Side-chain changes in a nanobody against a DUF951 domain-containing protein

The target was a DUF951 domain-containing protein from Eubacteriales: MDVRIDDVLTLKKKHPCGSQAWQVLRIGADFKLRCLGCGHQIMSPRSNIEKNIRKITRDGETFSPTA

The starting nanobody, numbered sequentially along its chain, was: EVQLQASGGGLVQAGGSLRLSCAASGRTSRLKFMAWFRQAPGKEREFVTAIITAVGTTSYTDSVKGRFTISRDNAKNTVYLEMNSLKPEDTAVYYCATGRFGAISQAQVSENVDYWGQGTQVTVSS

Modelled complex:
Amino acid sequence: MDVRIDDVLTLKKKHPCGSQAWQVLRIGADFKLRCLGCGHQIMSPRSNIEKNIRKITRDGETFSPTA
Amino acid sequence: EVQLQASGGGLVQAGGSLRLSCAASGRTSRLKFMAWFRQAPGKEREFVTAIITAVGTTSYTDSVKGRFTISRDNAKNTVYLEMNSLKPEDTAVYYCATGRFGAISQAQVSENVDYWGQGTQVTVSS
Repeated sequence: MDVRIDDVLTLKKKHPCGSQAWQVLRIGADFKLRCLGCGHQIMSPRSNIEKNIRKITRDGETFSPTA
Repeated sequence: EVQLQASGGGLVQAGGSLRLSCAASGRTSRLKFMAWFRQAPGKEREFVTAIITAVGTTSYTDSVKGRFTISRDNAKNTVYLEMNSLKPEDTAVYYCATGRFGAISQAQVSENVDYWGQGTQVTVSS
């Protein structure tokens, strides 16, 4: 899946703060993500995150990863 | 480099309405949030509201909830602040702000502003 640094990922699951939106800070075997609701950062395996992506927003355009 | 231009300020009677605009120009593609702050004479600058540009999530300081609405036009790289039921205590210079790291809470936004606008004066008379 084509995920890039600075993408905003809308995930299917909510963070405990209530947000579903995450900014991509690093890519690789893991993604480093920043929650847009509270600023908490996580490292998570790429495959786990990719299963959970509902939408990607990049440069003002929003699209589904399965489009 | 990013430039922010705030406009729409003016003099209005209490109970009235104003609409502020903040237009961003330059290298805007990496901006993640837009926010409004205000500063009354003799007071510290305070957070008013913010919006996440990619997804439209908003936050407001308690004193403006239900009266102010932030919205965005991503095609124009512009955000708006609709101010209704204005009170004399809303009198301030209103500044727009933006940044490259996502932020929505008052604390996060205050820590992550990369660019400030010049401000536009709002005066609410009784």

All structures and outcomes described here were predicted by computer rather than measured.

The first mutant combined S29D in CDR1 with F101R in CDR3. Its parent, the starting nanobody, had no reliable pose on the target, so neither Ser29 nor Phe101 had assignable contacts. Predicted affinity declined. The mutant also lacked a dependable pose, leaving the loss unexplained.

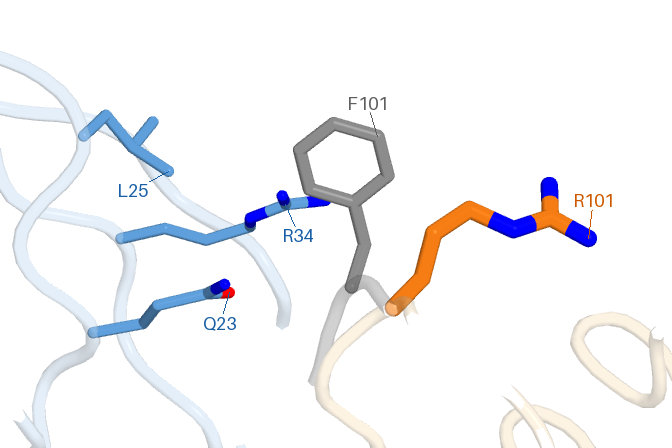
F101R near target Gln23, Leu25 and Arg34, with the old side chain gray, the new one orange and the target's residues blue. In every panel, a dashed line is a polar contact in that particular model; only those that persist from model to model count as bonds in the text.

G102L gave a side chain to Gly102 of CDR3, whose contacts were likewise unknown. The change loosened modelled binding. Leucine adds bulk and restricts the backbone, but without a settled pose neither effect could be blamed.

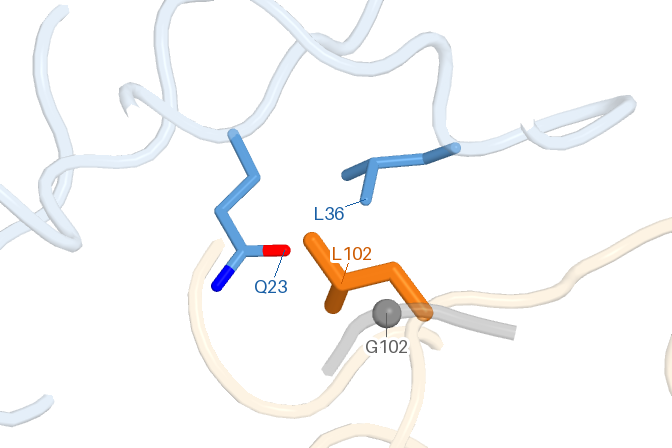
G102L near target Gln23 and Leu36.

V55T in CDR2 and I104L in CDR3 replaced two residues of unknown contacts with others of similar size. Computed affinity showed no real departure from the parent. The pose stayed uncertain, and the parent was kept.

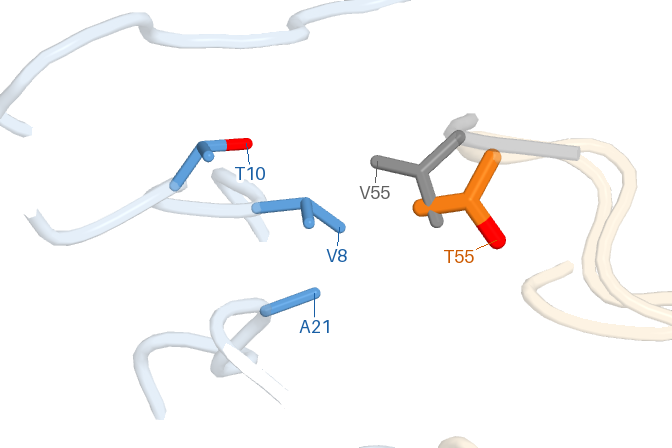
V55T near target Val8, Thr10 and Ala21.

I52L in CDR2 was paired with G102D, again at positions with no established partners. The pair made for a worse predicted binder. No reliable pose emerged to show whether the altered branching or the new charge was responsible.

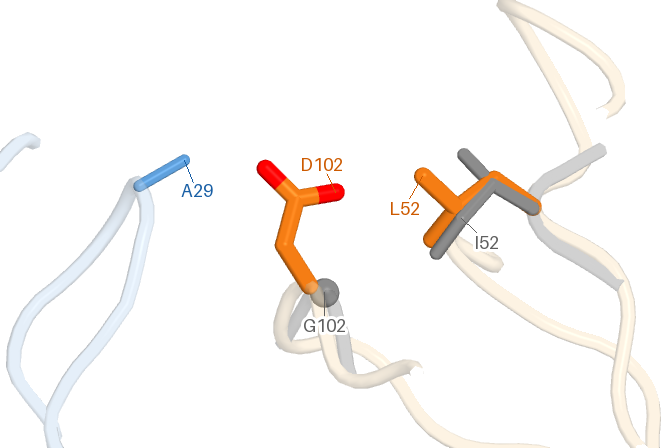
G102D and I52L with target Ala29, the old binder laid onto the new pose.

I52K and I104V exchanged two isoleucines, neither yet placed against the target, for a charged residue and a smaller one. Expected affinity fell. This mutant too had no trustworthy contacts to account for the result.

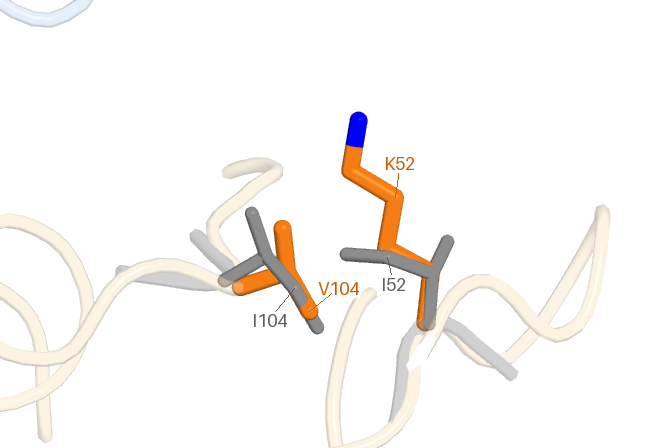
I104V and I52K, the old binder laid onto the new pose, with no target residue close enough to draw.

R100P put a rigid proline into CDR3 in place of Arg100, which had no known partner. The change preserved modelled binding. With the pose still unresolved, this said little about the position, and arginine was retained.

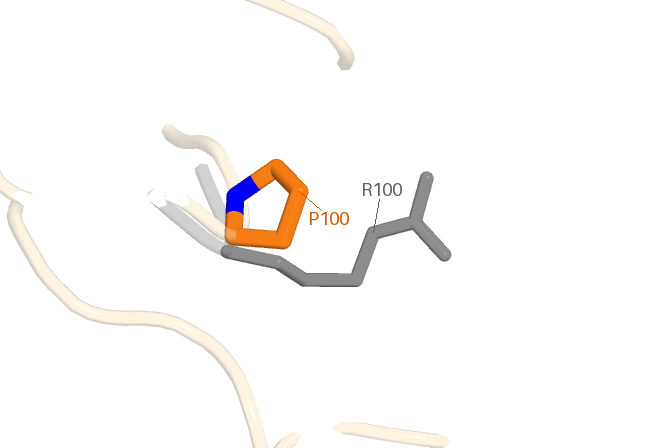
R100P, with no target residue close enough to draw.

T57E replaced Thr57 of CDR2, also without defined contacts, with a longer, acidic residue. Predicted affinity rose far above that of the parent, and a confident pose appeared. Glu57 lay against target Ser19 and hydrogen-bonded both to it and to the backbone of Gln20. Its carboxylate probably reached polar groups in this target loop that threonine was too short to engage. This mutant became the parent.

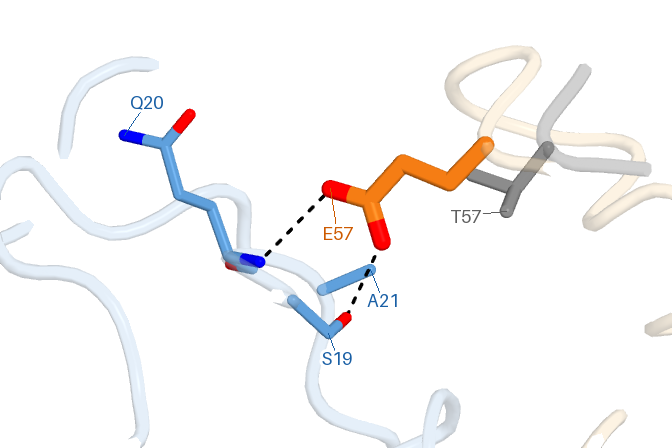
T57E near target Ser19, Gln20 and Ala21.

K32Y and E57S were made together. Lys32 of CDR1 had formed a salt bridge and a backbone hydrogen bond with target Asp6 while resting on Val8 and Gln23, and Glu57 had held the Ser19 loop. The pair made for a far worse binder in the model, and the pose became uncertain again. Two polar anchors had probably gone at once, although their shares could not be separated.

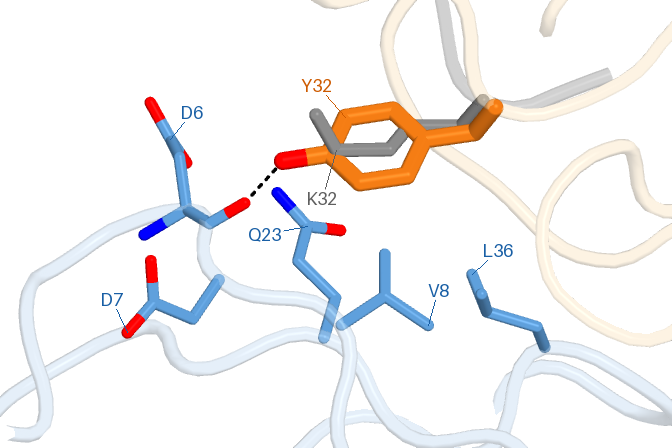
K32Y near target Asp6, Val8, Gln23 and Leu36.

G102A was combined with N112G in CDR3. Gly102 had only grazed target Gln23, Arg34 and Leu36, and Asn112 had brushed Arg34. Computed affinity declined. Ala102 gained a hydrogen bond from its backbone to Arg34 and leaned on Leu36, while Gly112 made no lasting contact. However, the binder's Phe101, Ala103 and Gln108 lost their contacts with target Leu25, Leu36 and Arg34, respectively. A shift in CDR3 may have cost more than the local gains returned.

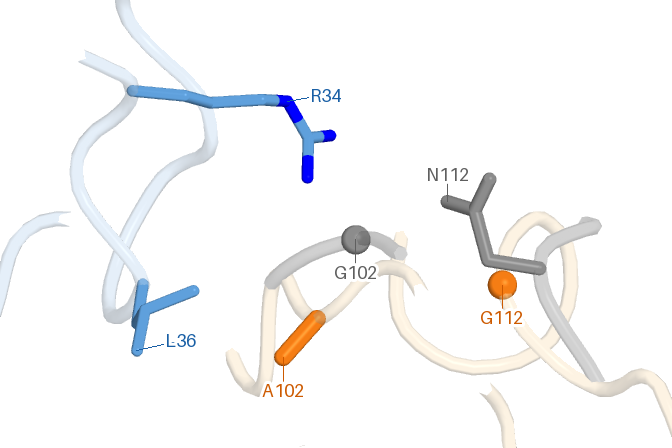
G102A and N112G near target Arg34 and Leu36.

Q108R and V113L both lay in CDR3, where Gln108 had hydrogen-bonded to target Arg34 and Val113 had no persistent contact. Together they tightened predicted binding and were carried forward. Arg108 bonded instead to the backbone of target Cys38, while Leu113 stayed clear of the target. Arginine's reach and its ability to donate hydrogen bonds offered a plausible reason, but an indirect effect of leucine was not excluded.

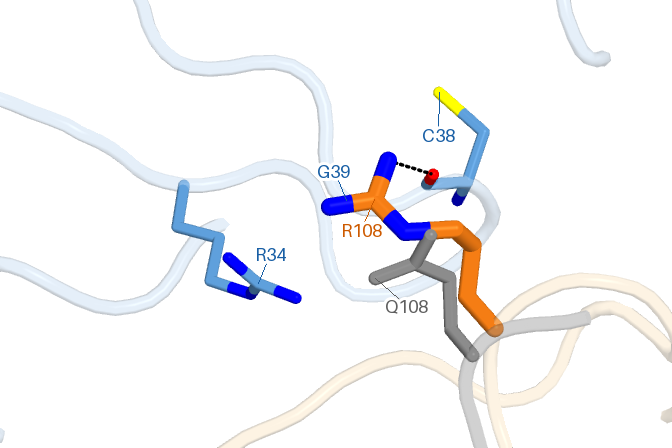
Q108R near target Arg34, Cys38 and Gly39.

I52V removed one carbon from Ile52, which had nestled against target Ala21 and Leu36. Modelled affinity dropped far below that of the parent. Val52 kept only Leu36. The binder also lost the salt bridge from Arg30 to target Asp6 and the bond from the Arg100 backbone to target Gln23. Isoleucine apparently bridged the two nonpolar residues closely enough to help seat the neighbouring loops.

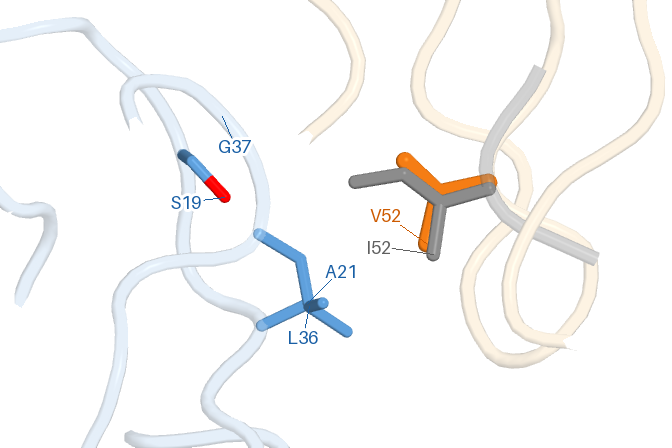
I52V near target Ser19, Ala21, Leu36 and Gly37.

F101Y was tried with G102A. Phe101 had rested on target Gln23 and Leu25, beside the light contacts of Gly102. The result was a much worse predicted binder. Tyr101 kept Gln23 and bonded through its backbone to Arg34 but left Leu25, and Ala102 only skimmed Arg34. The binder's Lys32 and Ser105 gained contacts with target Leu36 and Gly37, while Arg100 lost its bond to Gln23. The loop seemed to have settled less favourably, through either change or both.

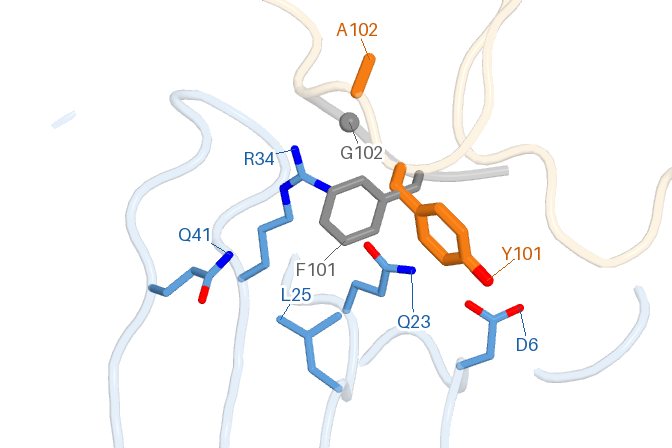
F101Y and G102A near target Gln23, Leu25 and Arg34.

R100D reversed the charge of Arg100, whose backbone had hydrogen-bonded to target Gln23. Expected affinity declined. Asp100 hardly met Gln23, although binder Lys32 lay more closely against target Asp6. Because the lost bond belonged to the main chain, the side chain probably acted indirectly, through loop shape or charge.

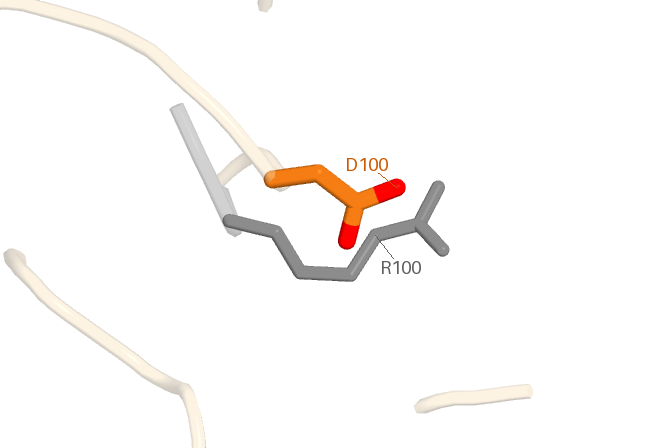
R100D, with no target residue close enough to draw.

F101Q and G102W replaced the ring lying on target Gln23 and Leu25 and the small glycine beside it. The pair greatly loosened modelled binding. Gln101 merely brushed Arg34, as Trp102 did Leu36, and the binder's Ser29, Lys32 and Ile52 parted from target Asp59, Gln23 and Ala21, respectively. Losses in all three CDRs suggested a displaced binder, perhaps because tryptophan found no room, though its effect was not isolated.

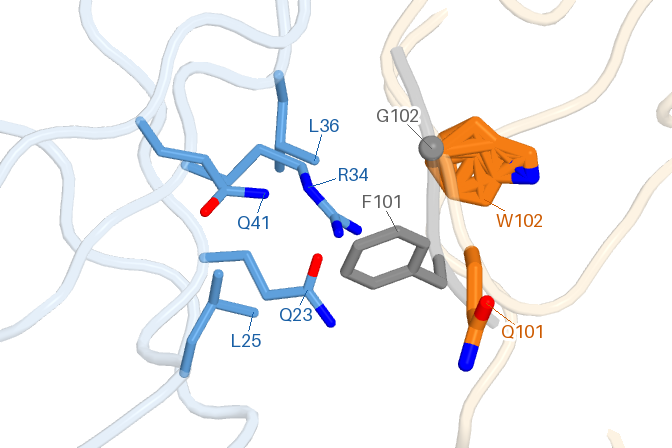
G102W and F101Q near target Gln23, Leu25, Arg34 and Leu36.

K32S and R100S shortened two basic residues, the lysine that held target Asp6, Val8 and Gln23 and the arginine whose backbone bonded to Gln23. Computed affinity fell well below that of the parent. Ser32 only grazed Leu36, Ser100 had no stable contact, and binder Ala103 came away from Leu36. Serine could neither pair with the charge of Asp6 nor supply lysine's long hydrocarbon stem, which probably explained part of the loss.

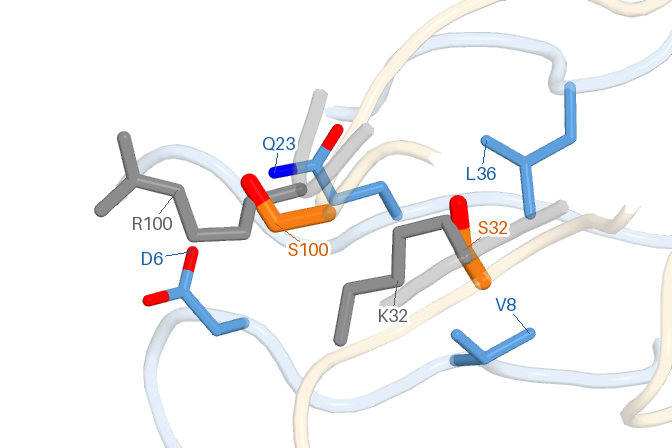
K32S and R100S near target Asp6, Val8, Gln23 and Leu36.

S110E added a charge at Ser110, a CDR3 residue with no regular target contact. It made for an essentially unchanged binder in the prediction and was not adopted. Glu110 also stayed off the target, consistent with a tolerant position.

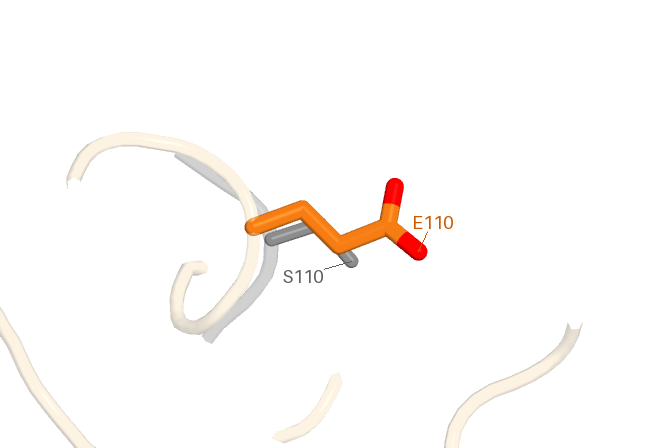
S110E, with no target residue close enough to draw.

F101N was then combined with S110E, replacing the ring on target Gln23 and Leu25 as well as the unengaged serine. Predicted affinity improved, and both changes were kept. Asn101 gave up Leu25 but hydrogen-bonded to Gln23, while Glu110 again made no steady contact. Since S110E alone had been neutral, the gain most likely came from F101N, whose short amide could pair with the amide of Gln23.

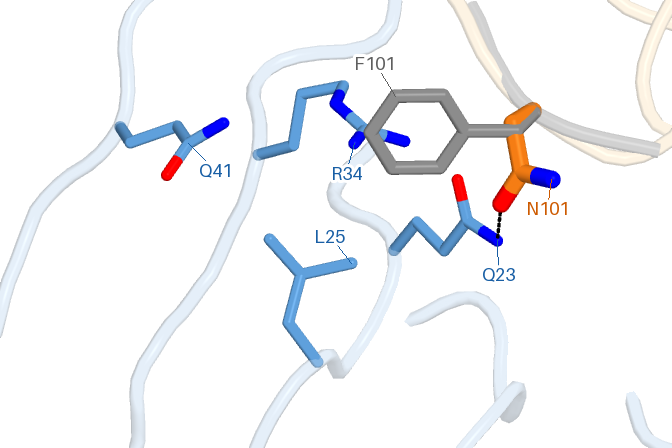
F101N near target Gln23, Leu25, Arg34 and Gln41.

The best design overall carried T57E, F101N, Q108R, S110E and V113L, and had a confident pose and far better predicted binding than the start: EVQLQASGGGLVQAGGSLRLSCAASGRTSRLKFMAWFRQAPGKEREFVTAIITAVGETSYTDSVKGRFTISRDNAKNTVYLEMNSLKPEDTAVYYCATGRNGAISQARVEENLDYWGQGTQVTVSS

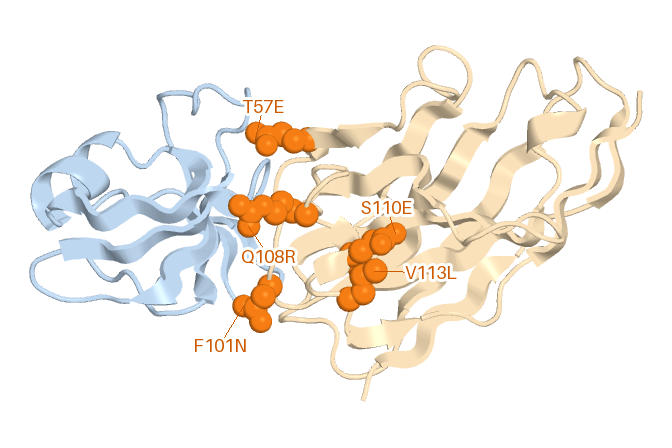
The final complex, with the target pale blue, the binder pale orange and the side chains that differ from the start as orange spheres.

The predictions favoured a binder with polar anchors around a closely fitted nonpolar patch. In CDR1, the basic Arg30 and Lys32 paired with target Asp6, and Ser29 lay against target Asp59. In CDR2, glutamate at position 57 held the target's Ser19 and Gln20, and the full length of Ile52 covered Ala21 and Leu36. Beside it, the binder's small nonpolar Ala54 met target Val8 and Thr57, and its Val55 met target Ala21.

In CDR3, the predictions favoured a short amide at position 101 and arginine over aspartate at 100, with both positions bonding to target Gln23. Binder Ala103 rested on target Leu36 and Cys38, while Ile104 and Ser105 paired backbone to backbone with target Leu36 and Gly37. Arg108 and Leu113 were supported only as a pair, and the Arg108 contact was not evident in the final interface. The models argued against shortening Ile52, making position 100 acidic, or replacing Lys32 or Gly102, although the evidence for Lys32 came only from double mutants. Every mutant that gave position 102 a side chain was predicted to bind less well, even when it gained new contacts.